The starting design is a nanobody set against a mostly helical stretch of a DUF3847 domain-containing protein from Selenomonas.

Target: MASLKQMEKRWENLRRKQEALQQEMKKTKRNMEVQRTNDIGRIIRKTGFPVHNMAILIGALVHAKERIDAGDHQTMDQYISCYTRFQAEHPDAGLDDFMEEAAVQQEEIPESLGSEGGEETNGE

Starting design: EVQLVESGGGLVQAGGSLGLSCSASGLTIRYDLSGWYRQAPGKQREFVARILLETLIKYADTVKGRFTISRDNAKNTVYLQMNSLKPEDTAVYYCSSVTLRGKRYWGQGTLVTVSS

This is the structural model for those sequences.
Amino acid sequence: MASLKQMEKRWENLRRKQEALQQEMKKTKRNMEVQRTNDIGRIIRKTGFPVHNMAILIGALVHAKERIDAGDHQTMDQYISCYTRFQAEHPDAGLDDFMEEAAVQQEEIPESLGSEGGEETNGE
Amino acid sequence: EVQLVESGGGLVQAGGSLGLSCSASGLTIRYDLSGWYRQAPGKQREFVARILLETLIKYADTVKGRFTISRDNAKNTVYLQMNSLKPEDTAVYYCSSVTLRGKRYWGQGTLVTVSS
Repeated sequence: MASLKQMEKRWENLRRKQEALQQEMKKTKRNMEVQRTNDIGRIIRKTGFPVHNMAILIGALVHAKERIDAGDHQTMDQYISCYTRFQAEHPDAGLDDFMEEAAVQQEEIPESLGSEGGEETNGE
Repeated sequence: EVQLVESGGGLVQAGGSLGLSCSASGLTIRYDLSGWYRQAPGKQREFVARILLETLIKYADTVKGRFTISRDNAKNTVYLQMNSLKPEDTAVYYCSSVTLRGKRYWGQGTLVTVSS
């Protein structure tokens, strides 16, 4: 009886630890999303875009989205040309790693994440 | 329907060379982050190389100087040239493409066996 009660207490403690780990994982995921959003903001400011004019900012983004949705490859090639110049001018921005990580996290379970270059990318 | 089809795998002696191709259909790889990954038996899939716009190229440390990724946008095809092959390079090689929307597609894989 004392042994069974001890096992029940141990099982409950392990279950509480599992729940706490799950909550910590959720908090960590939210913190990663916040950090990604902050990184996007930092990158936008590095471009010199007039972020204080919300009409211009929103209008530029909506217009670009309309071009992408329409499959306007000429405009998209211009975007990539601008990006290439920006990356050359700001090699410390880490944009290629950022793009790769974002795509991996949206589509992978944790086991596969370890094999998709996270470790090799970190080996730079 | 999106398909990535790898070809060029096979058996090769250590020190030899092999060229892999990945033909894409149902998507245009020009704007994608294209890459090669590999998985040896009993191991996790690992990064080999990636390319975005011919100028943003990265390699795993274990293949730097031996492998070259390239892309022909007109043929909608990604290549991996593998030189100075080692038995440790034995794996199934997978082509990958990440679209502008962040969706990743995988090929079925092509087996590369490097014998001593």

Numbering runs sequentially along each chain rather than by an antibody scheme. In CDR1, R30 pairs with target D77, while Y31 lies against target H73 and M76 and hydrogen-bonds to D77 and the H73 backbone. In CDR2, R50 and K58 form salt bridges with target D96 and D97, and L52, L53 and L56 cover target M99, I80 and Y83, respectively. In CDR3, V98 meets target A103, and R101 and R104 pair with target D69 and E100. Framework Y37 also hydrogen-bonds to that glutamate.

All structures and binding outcomes here are computed, not measured. Every edit is to the binder, and each mutant is compared with the template, the best design so far.

Problem. What does K103E in CDR3 do?

Solution. Modelled binding is about the same, so the template stays. K103 only grazes target E107, and the glutamate has no lasting partner. The binder adopts a different pose, but the lysine appears to contribute little.

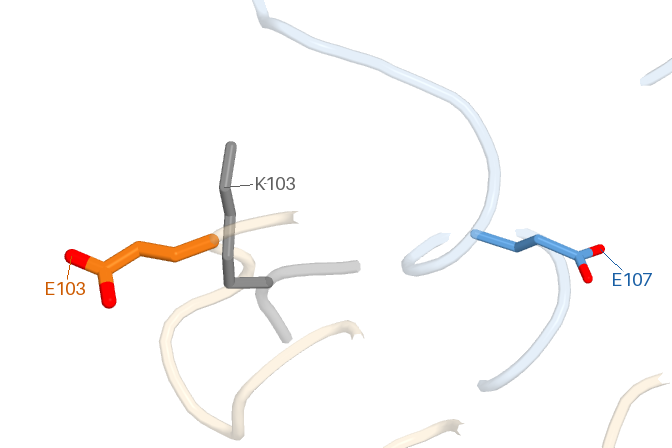
K103E near target E107, with the old side chain gray, the new one orange and target residues blue. Throughout, dashed lines are the polar contacts of just the one model drawn; the description keeps to bonds found in a majority of the models.

Problem. How do L33H (CDR1), L56E and K58S (CDR2), and V98W (CDR3) fare together?

Solution. They are predicted to impair binding and are dropped. The model cannot place this mutant reliably, so its contacts are unknown. Removing the lysine that pairs with target D97 while adding an acid nearby could be unfavorable, but no edit is isolated.

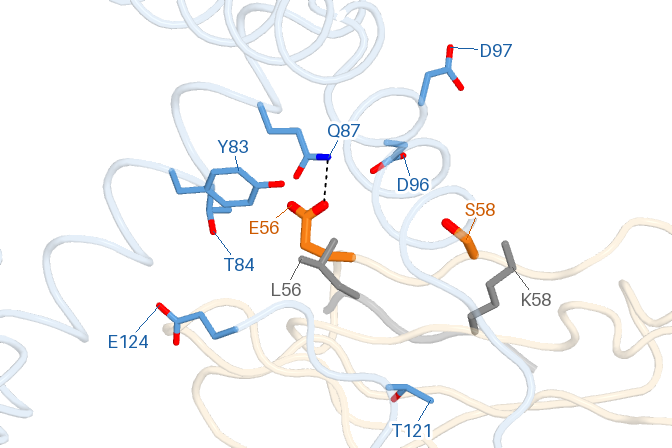
L56E and K58S with target Y83, D96 and D97.

Problem. What happens with K58Y alone in CDR2?

Solution. The modelled interaction gets weaker, and K58 stays. No dependable pose emerges. Tyrosine cannot reproduce the salt bridge to target D97, which suggests that the positive charge helps anchor the binder.

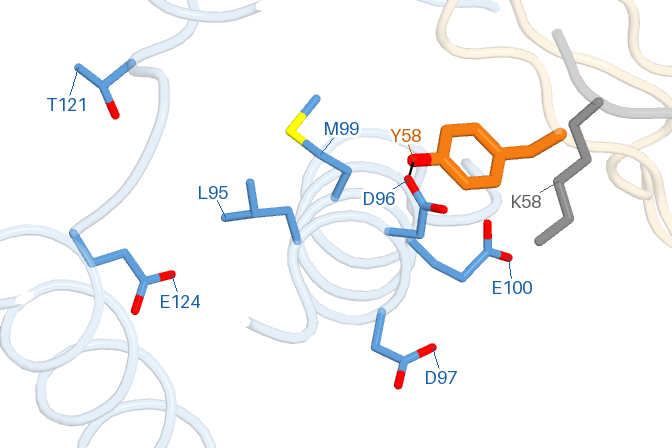
K58Y with target D96, D97 and E100.

Problem. How does Y31E in CDR1 affect the design?

Solution. This mutant is less likely to bind, by the model, and is set aside. Its placement is uncertain. Glutamate probably fails to replace the ring lying against target H73 and M76, and would bring negative charge toward target D77, tyrosine's hydrogen-bond partner.

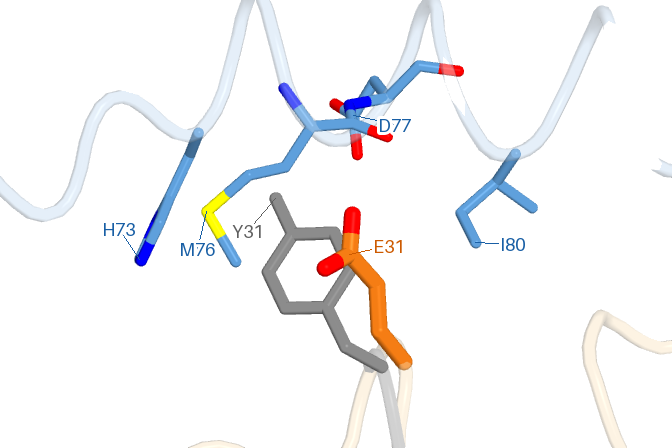
Y31E, overlaid on the earlier design's pose, with target H73, M76, D77 and I80.

Problem. What comes of E54G and L56R in CDR2 with V98I and G102I in CDR3?

Solution. The modelled interaction gets stronger, and this mutant becomes the template. G102 only brushed the target, whereas I102 lies against target M99, A102, A103 and Q106. I98 extends valine's contact with target A103 to M99 and E100. R56 still rests against target Y83, adding hydrogen bonds to it and the L95 backbone and a salt bridge to D97. Position 54 stays unengaged. The binder moves, and R50 loses target D96. Fuller nonpolar coverage and new polar bonds could both contribute.

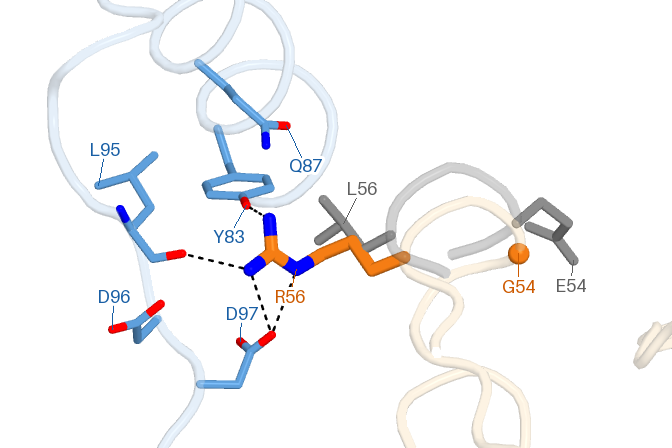
L56R and E54G with target Y83, L95 and D97.

Problem. What is the effect of L52V in CDR2?

Solution. It is predicted to be tolerated, without gain, so leucine stays. L52 contacts target D97 and M99, while the shorter valine just reaches D97. Those leucine contacts seem dispensable.

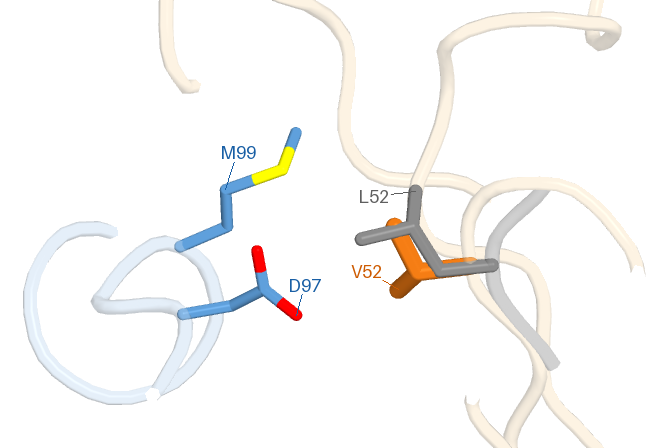
L52V with target D97 and M99.

Problem. What follows from I98V, a reversion in CDR3?

Solution. Predicted binding hardly changes, and the template keeps I98. Valine retains target A103 but gives up M99 and E100, while binder R101 comes near the like-charged target K65. Isoleucine's extra reach is therefore unlikely to explain the earlier gain by itself.

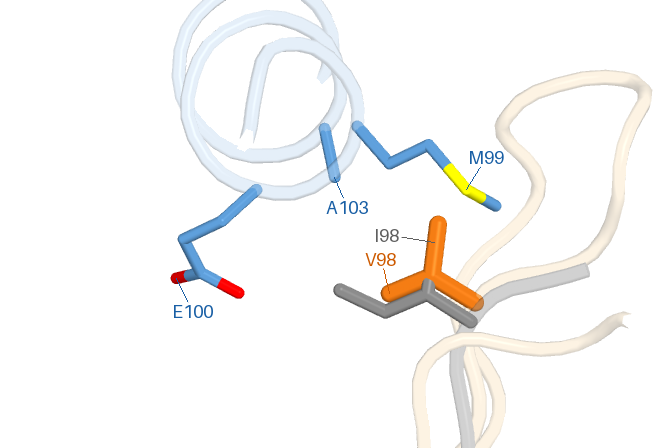
I98V with target M99, E100 and A103.

Problem. How does the design respond to T28E and D32A in CDR1 with L100I in CDR3?

Solution. The set is predicted to improve binding and is carried forward. E28 hydrogen-bonds to target H73, which threonine only skimmed. I100 settles against target I68, replacing leucine's glancing contacts. Position 32 has no regular partner either way, though removing an acid may suit this acidic surface. As the binder readjusts, R50 gains a salt bridge to target E100, L52 trades target D97 and M99 for D96, and R56 loses its hydrogen bond to target Y83. The credit cannot be divided.

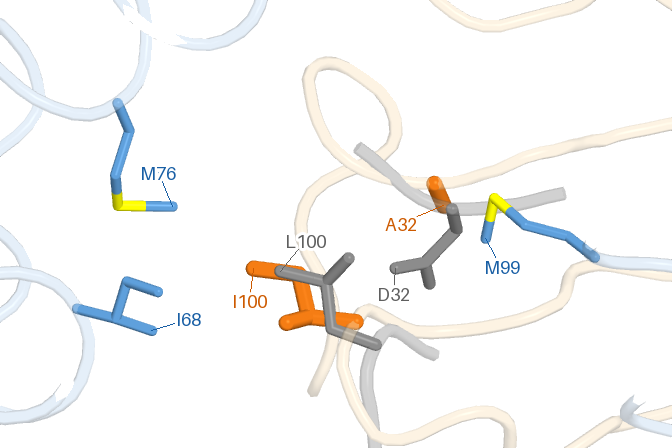
L100I and D32A with target I68, M76 and M99.

Problem. What do R30K (CDR1), L53I (CDR2) and I102L (CDR3) do together?

Solution. These conservative edits are predicted to be damaging and are discarded. In a shifted pose, K30 preserves the salt bridge to target D77, and position 53 moves from target M99 to I80 and Y83. L102 merely grazes target A102 and Q106, losing isoleucine's close fit. Side-chain shape may matter there, although the edits are not separated.

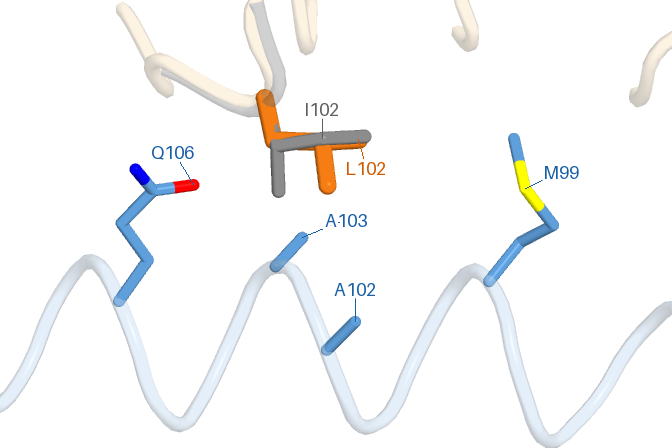
I102L with target M99, A102, A103 and Q106.

Problem. What does the CDR3 reversion I102G do alone?

Solution. Binding weakens in the model, so I102 stays. Glycine leaves target M99, A102, A103 and Q106 without this partner. The binder also moves, parting R50 from target D97 and I98 from target M99. This single edit supports a real role for isoleucine's nonpolar bulk against the helix.

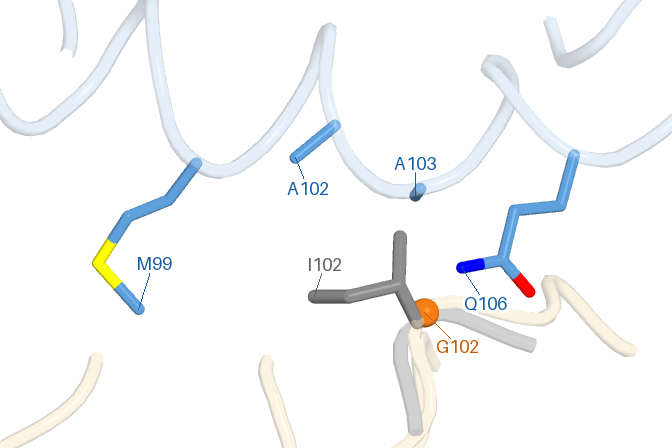
I102G with target M99, A102, A103 and Q106.

Problem. What is the result of L52G in CDR2?

Solution. The edit is predicted to be advantageous, giving a new template. Leucine rested against target D96, which glycine scarcely reaches. The binder resettles, bringing L33 and R50 against that aspartate, while R56 loses its salt bridge to it and L33 and I98 leave target M99. Removing the side chain may let its neighbors fit better, room that valine, tried in an earlier template, may not have provided.

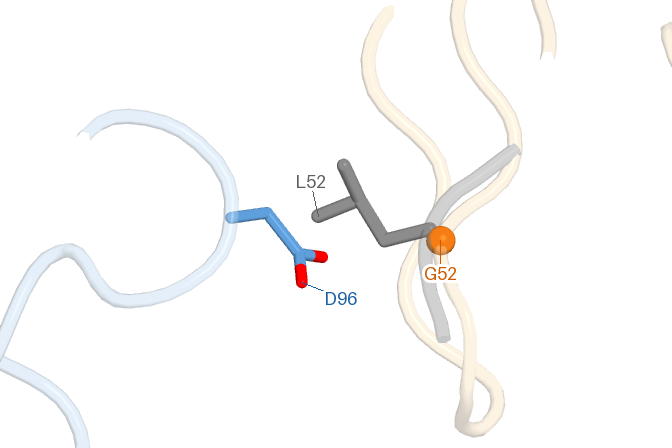
L52G with target D96, the old binder overlaid on the new pose.

Problem. How do R30K (CDR1), T55G and R56G (CDR2), and R101Y (CDR3) perform?

Solution. The model finds binding roughly unchanged, and the template stands. K30 keeps the bridge to target D77. The glycines give up a light touch on target T84 and arginine's contacts with target Q87 and P91. Y101 replaces the salt bridge to target D69 with a hydrogen bond and leans against target I68. With the pose altered, Y31 also loses its bond to the target H73 backbone. Either these losses matter little or the new contacts offset them.

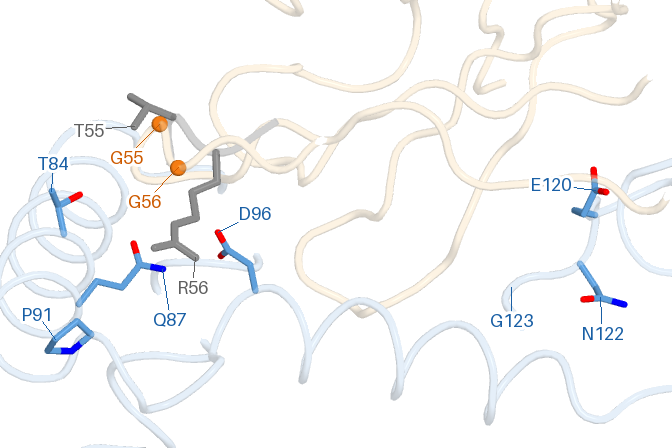
R56G and T55G with target T84, Q87, P91 and D96.

Problem. What happens with G54Y, T55S and Y59L in CDR2 plus R104K in CDR3?

Solution. The modelled interaction gets much weaker, and none is kept. Y54 adds contact with target I80 and T84, while S55 and L59 are unengaged. K104 retains the salt bridge to target E100 but lacks arginine's close packing, and L53 leaves target M99. These modest changes do not clearly explain so large a drop.

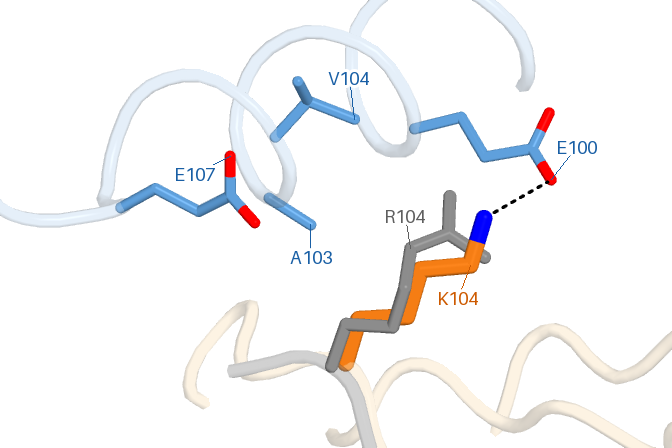
R104K with target E100, A103, V104 and E107.

Problem. What is the outcome of G52R and I57L in CDR2 with I102T in CDR3?

Solution. By the model, this mutant is far less likely to bind, and it is rejected. R52 gains a salt bridge to target D97, but the binder shifts, pulling L33 and R50 off target D96 and L53 off target M99. The smaller, more polar T102 keeps only a faint touch on target A103. Position 57 remains unengaged. Crowding at 52 and lost coverage at 102 are both plausible causes.

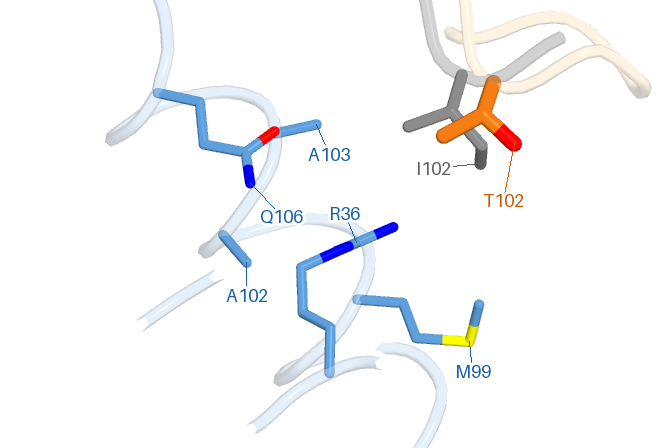
I102T with target M99, A102, A103 and Q106.

Problem. How do R50Y and K58N in CDR2 combine with R101N in CDR3?

Solution. They are predicted to impair binding severely, so the template holds. Y50 still meets target D96 but cannot form arginine's salt bridges to D97 and E100. The asparagines lose the bridges to target D97 and D69 and find no replacements. Stripping so much positive charge from an acidic interface probably outweighs the packing that L33 and R56 gain as the binder moves.

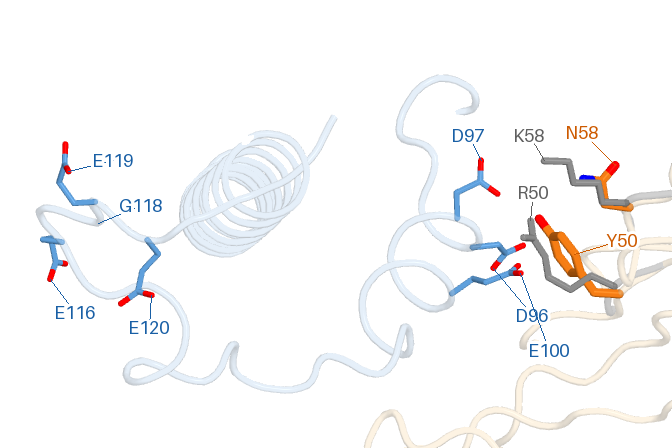
R50Y and K58N with target D96, D97 and E100.

Problem. What do I57R in CDR2 and I98E and R104G in CDR3 bring?

Solution. Predicted binding falls sharply, and the edits are dropped. The binder takes a different pose, with R57 finding no partner. E98 meets target A102 and A103 instead of E100 and A103, and G104 loses both packing and charge pairing with target E100. Removing that glutamate's positive partner while introducing a nearby acid likely disfavors the template's arrangement.

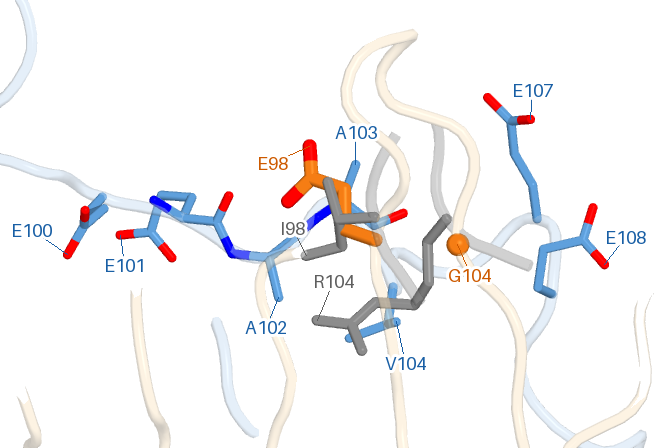
I98E and R104G with target E100, A102, A103 and V104.

Problem. How do Y31F (CDR1), L53F and I57F (CDR2), and R101S (CDR3) fare?

Solution. The modelled interaction weakens, leaving the template in place. F31 preserves the ring contacts but, lacking a hydroxyl, loses the hydrogen bonds to target H73 and D77. F53 covers target I80, Y83 and M99 as leucine does, and F57 is unengaged. S101 gives up target D69, and E28 loses its bond to target H73. The lost polar bonds are the likeliest cause, though none is tested alone.

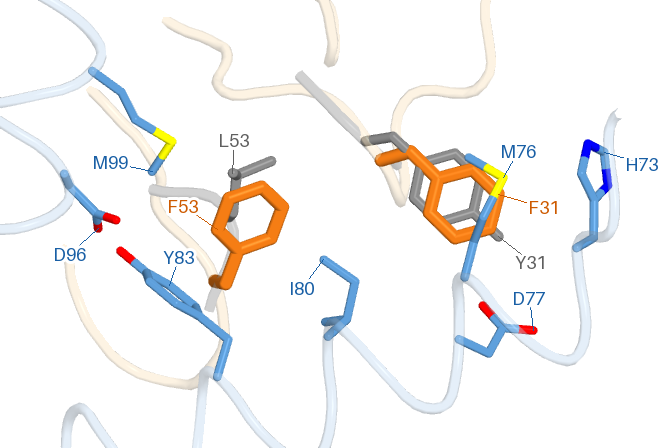
Y31F and L53F with target H73, M76, D77, I80, Y83 and M99.

Problem. What does I100V in CDR3 change?

Solution. Predicted binding stays level, and I100 is retained. In this template, both side chains only skim target I68 and M76, so removing a methyl group appears to cost little.

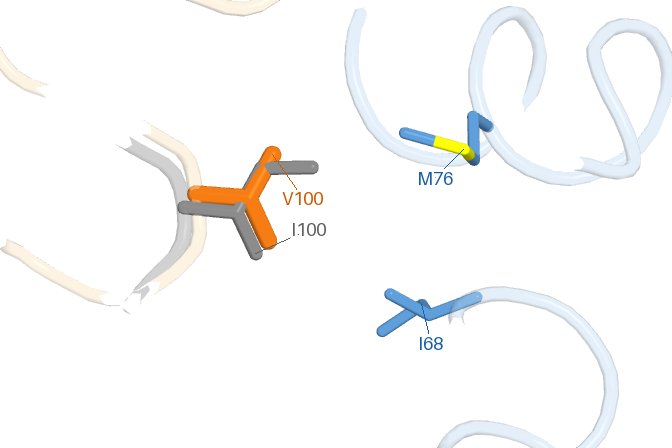
I100V with target I68 and M76.

Problem. What is the effect of I57T in CDR2?

Solution. It is predicted to be tolerated but offers no advantage, so I57 stays. The binder moves somewhat, yet neither side chain holds a lasting target contact, which fits the neutral result.

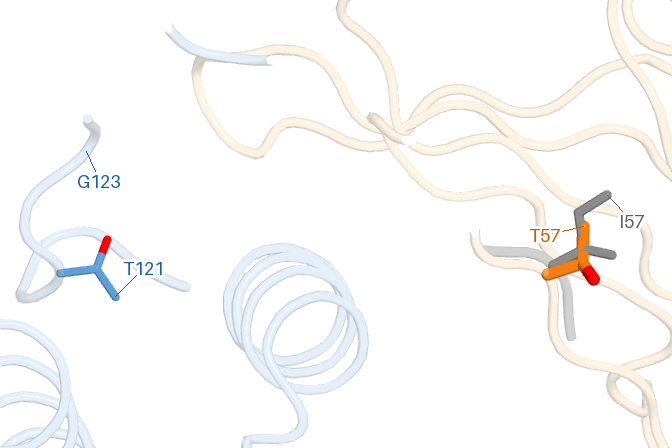
I57T with target T121 and G123.

The best design overall carries T28E, D32A, L52G, E54G, L56R, V98I, L100I and G102I. It is predicted to bind far better than the start, with moderate confidence in the modelled interface.

Final design: EVQLVESGGGLVQAGGSLGLSCSASGLEIRYALSGWYRQAPGKQREFVARIGLGTRIKYADTVKGRFTISRDNAKNTVYLQMNSLKPEDTAVYYCSSITIRIKRYWGQGTLVTVSS

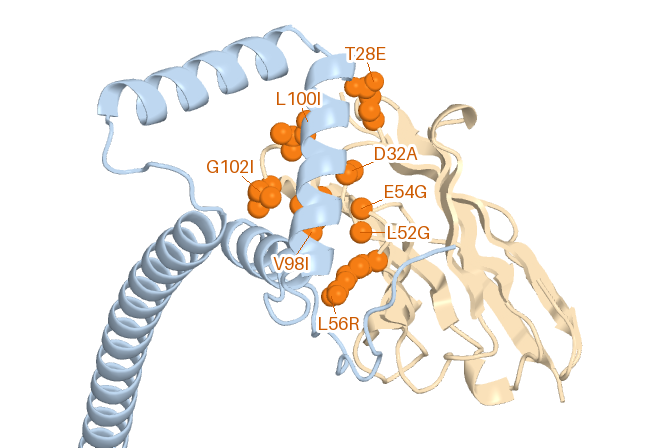
The whole final complex, with the target pale blue, the binder pale orange and side chains that differ from the start as orange spheres.

The predictions favor a binder that meets this target's acids with positive charge and covers the nonpolar patches between them. Single edits best support lysine at binder position 58 for target D97, tyrosine at 31 for target H73, M76 and D77, isoleucine at 102 against target M99, A102 and A103, and glycine at 52 beside target D96.

Evidence from combined edits also favors arginines at binder positions 50 and 104 around target D97 and E100, a positive residue at 30 for target D77, and a side chain at 101 that can bond to target D69. Leucine at 53 covers target I80, Y83 and M99, and glutamate at 28 hydrogen-bonds to target H73. Valine or isoleucine serves at 98 and 100, while 57 and 103 appear to contribute little.

The predictions argue against an acid at binder position 31 and, less directly, at 56 or 98. They also disfavor bulk at 52, shrinking the side chain at 102, and removing several positive charges that face the target's acids.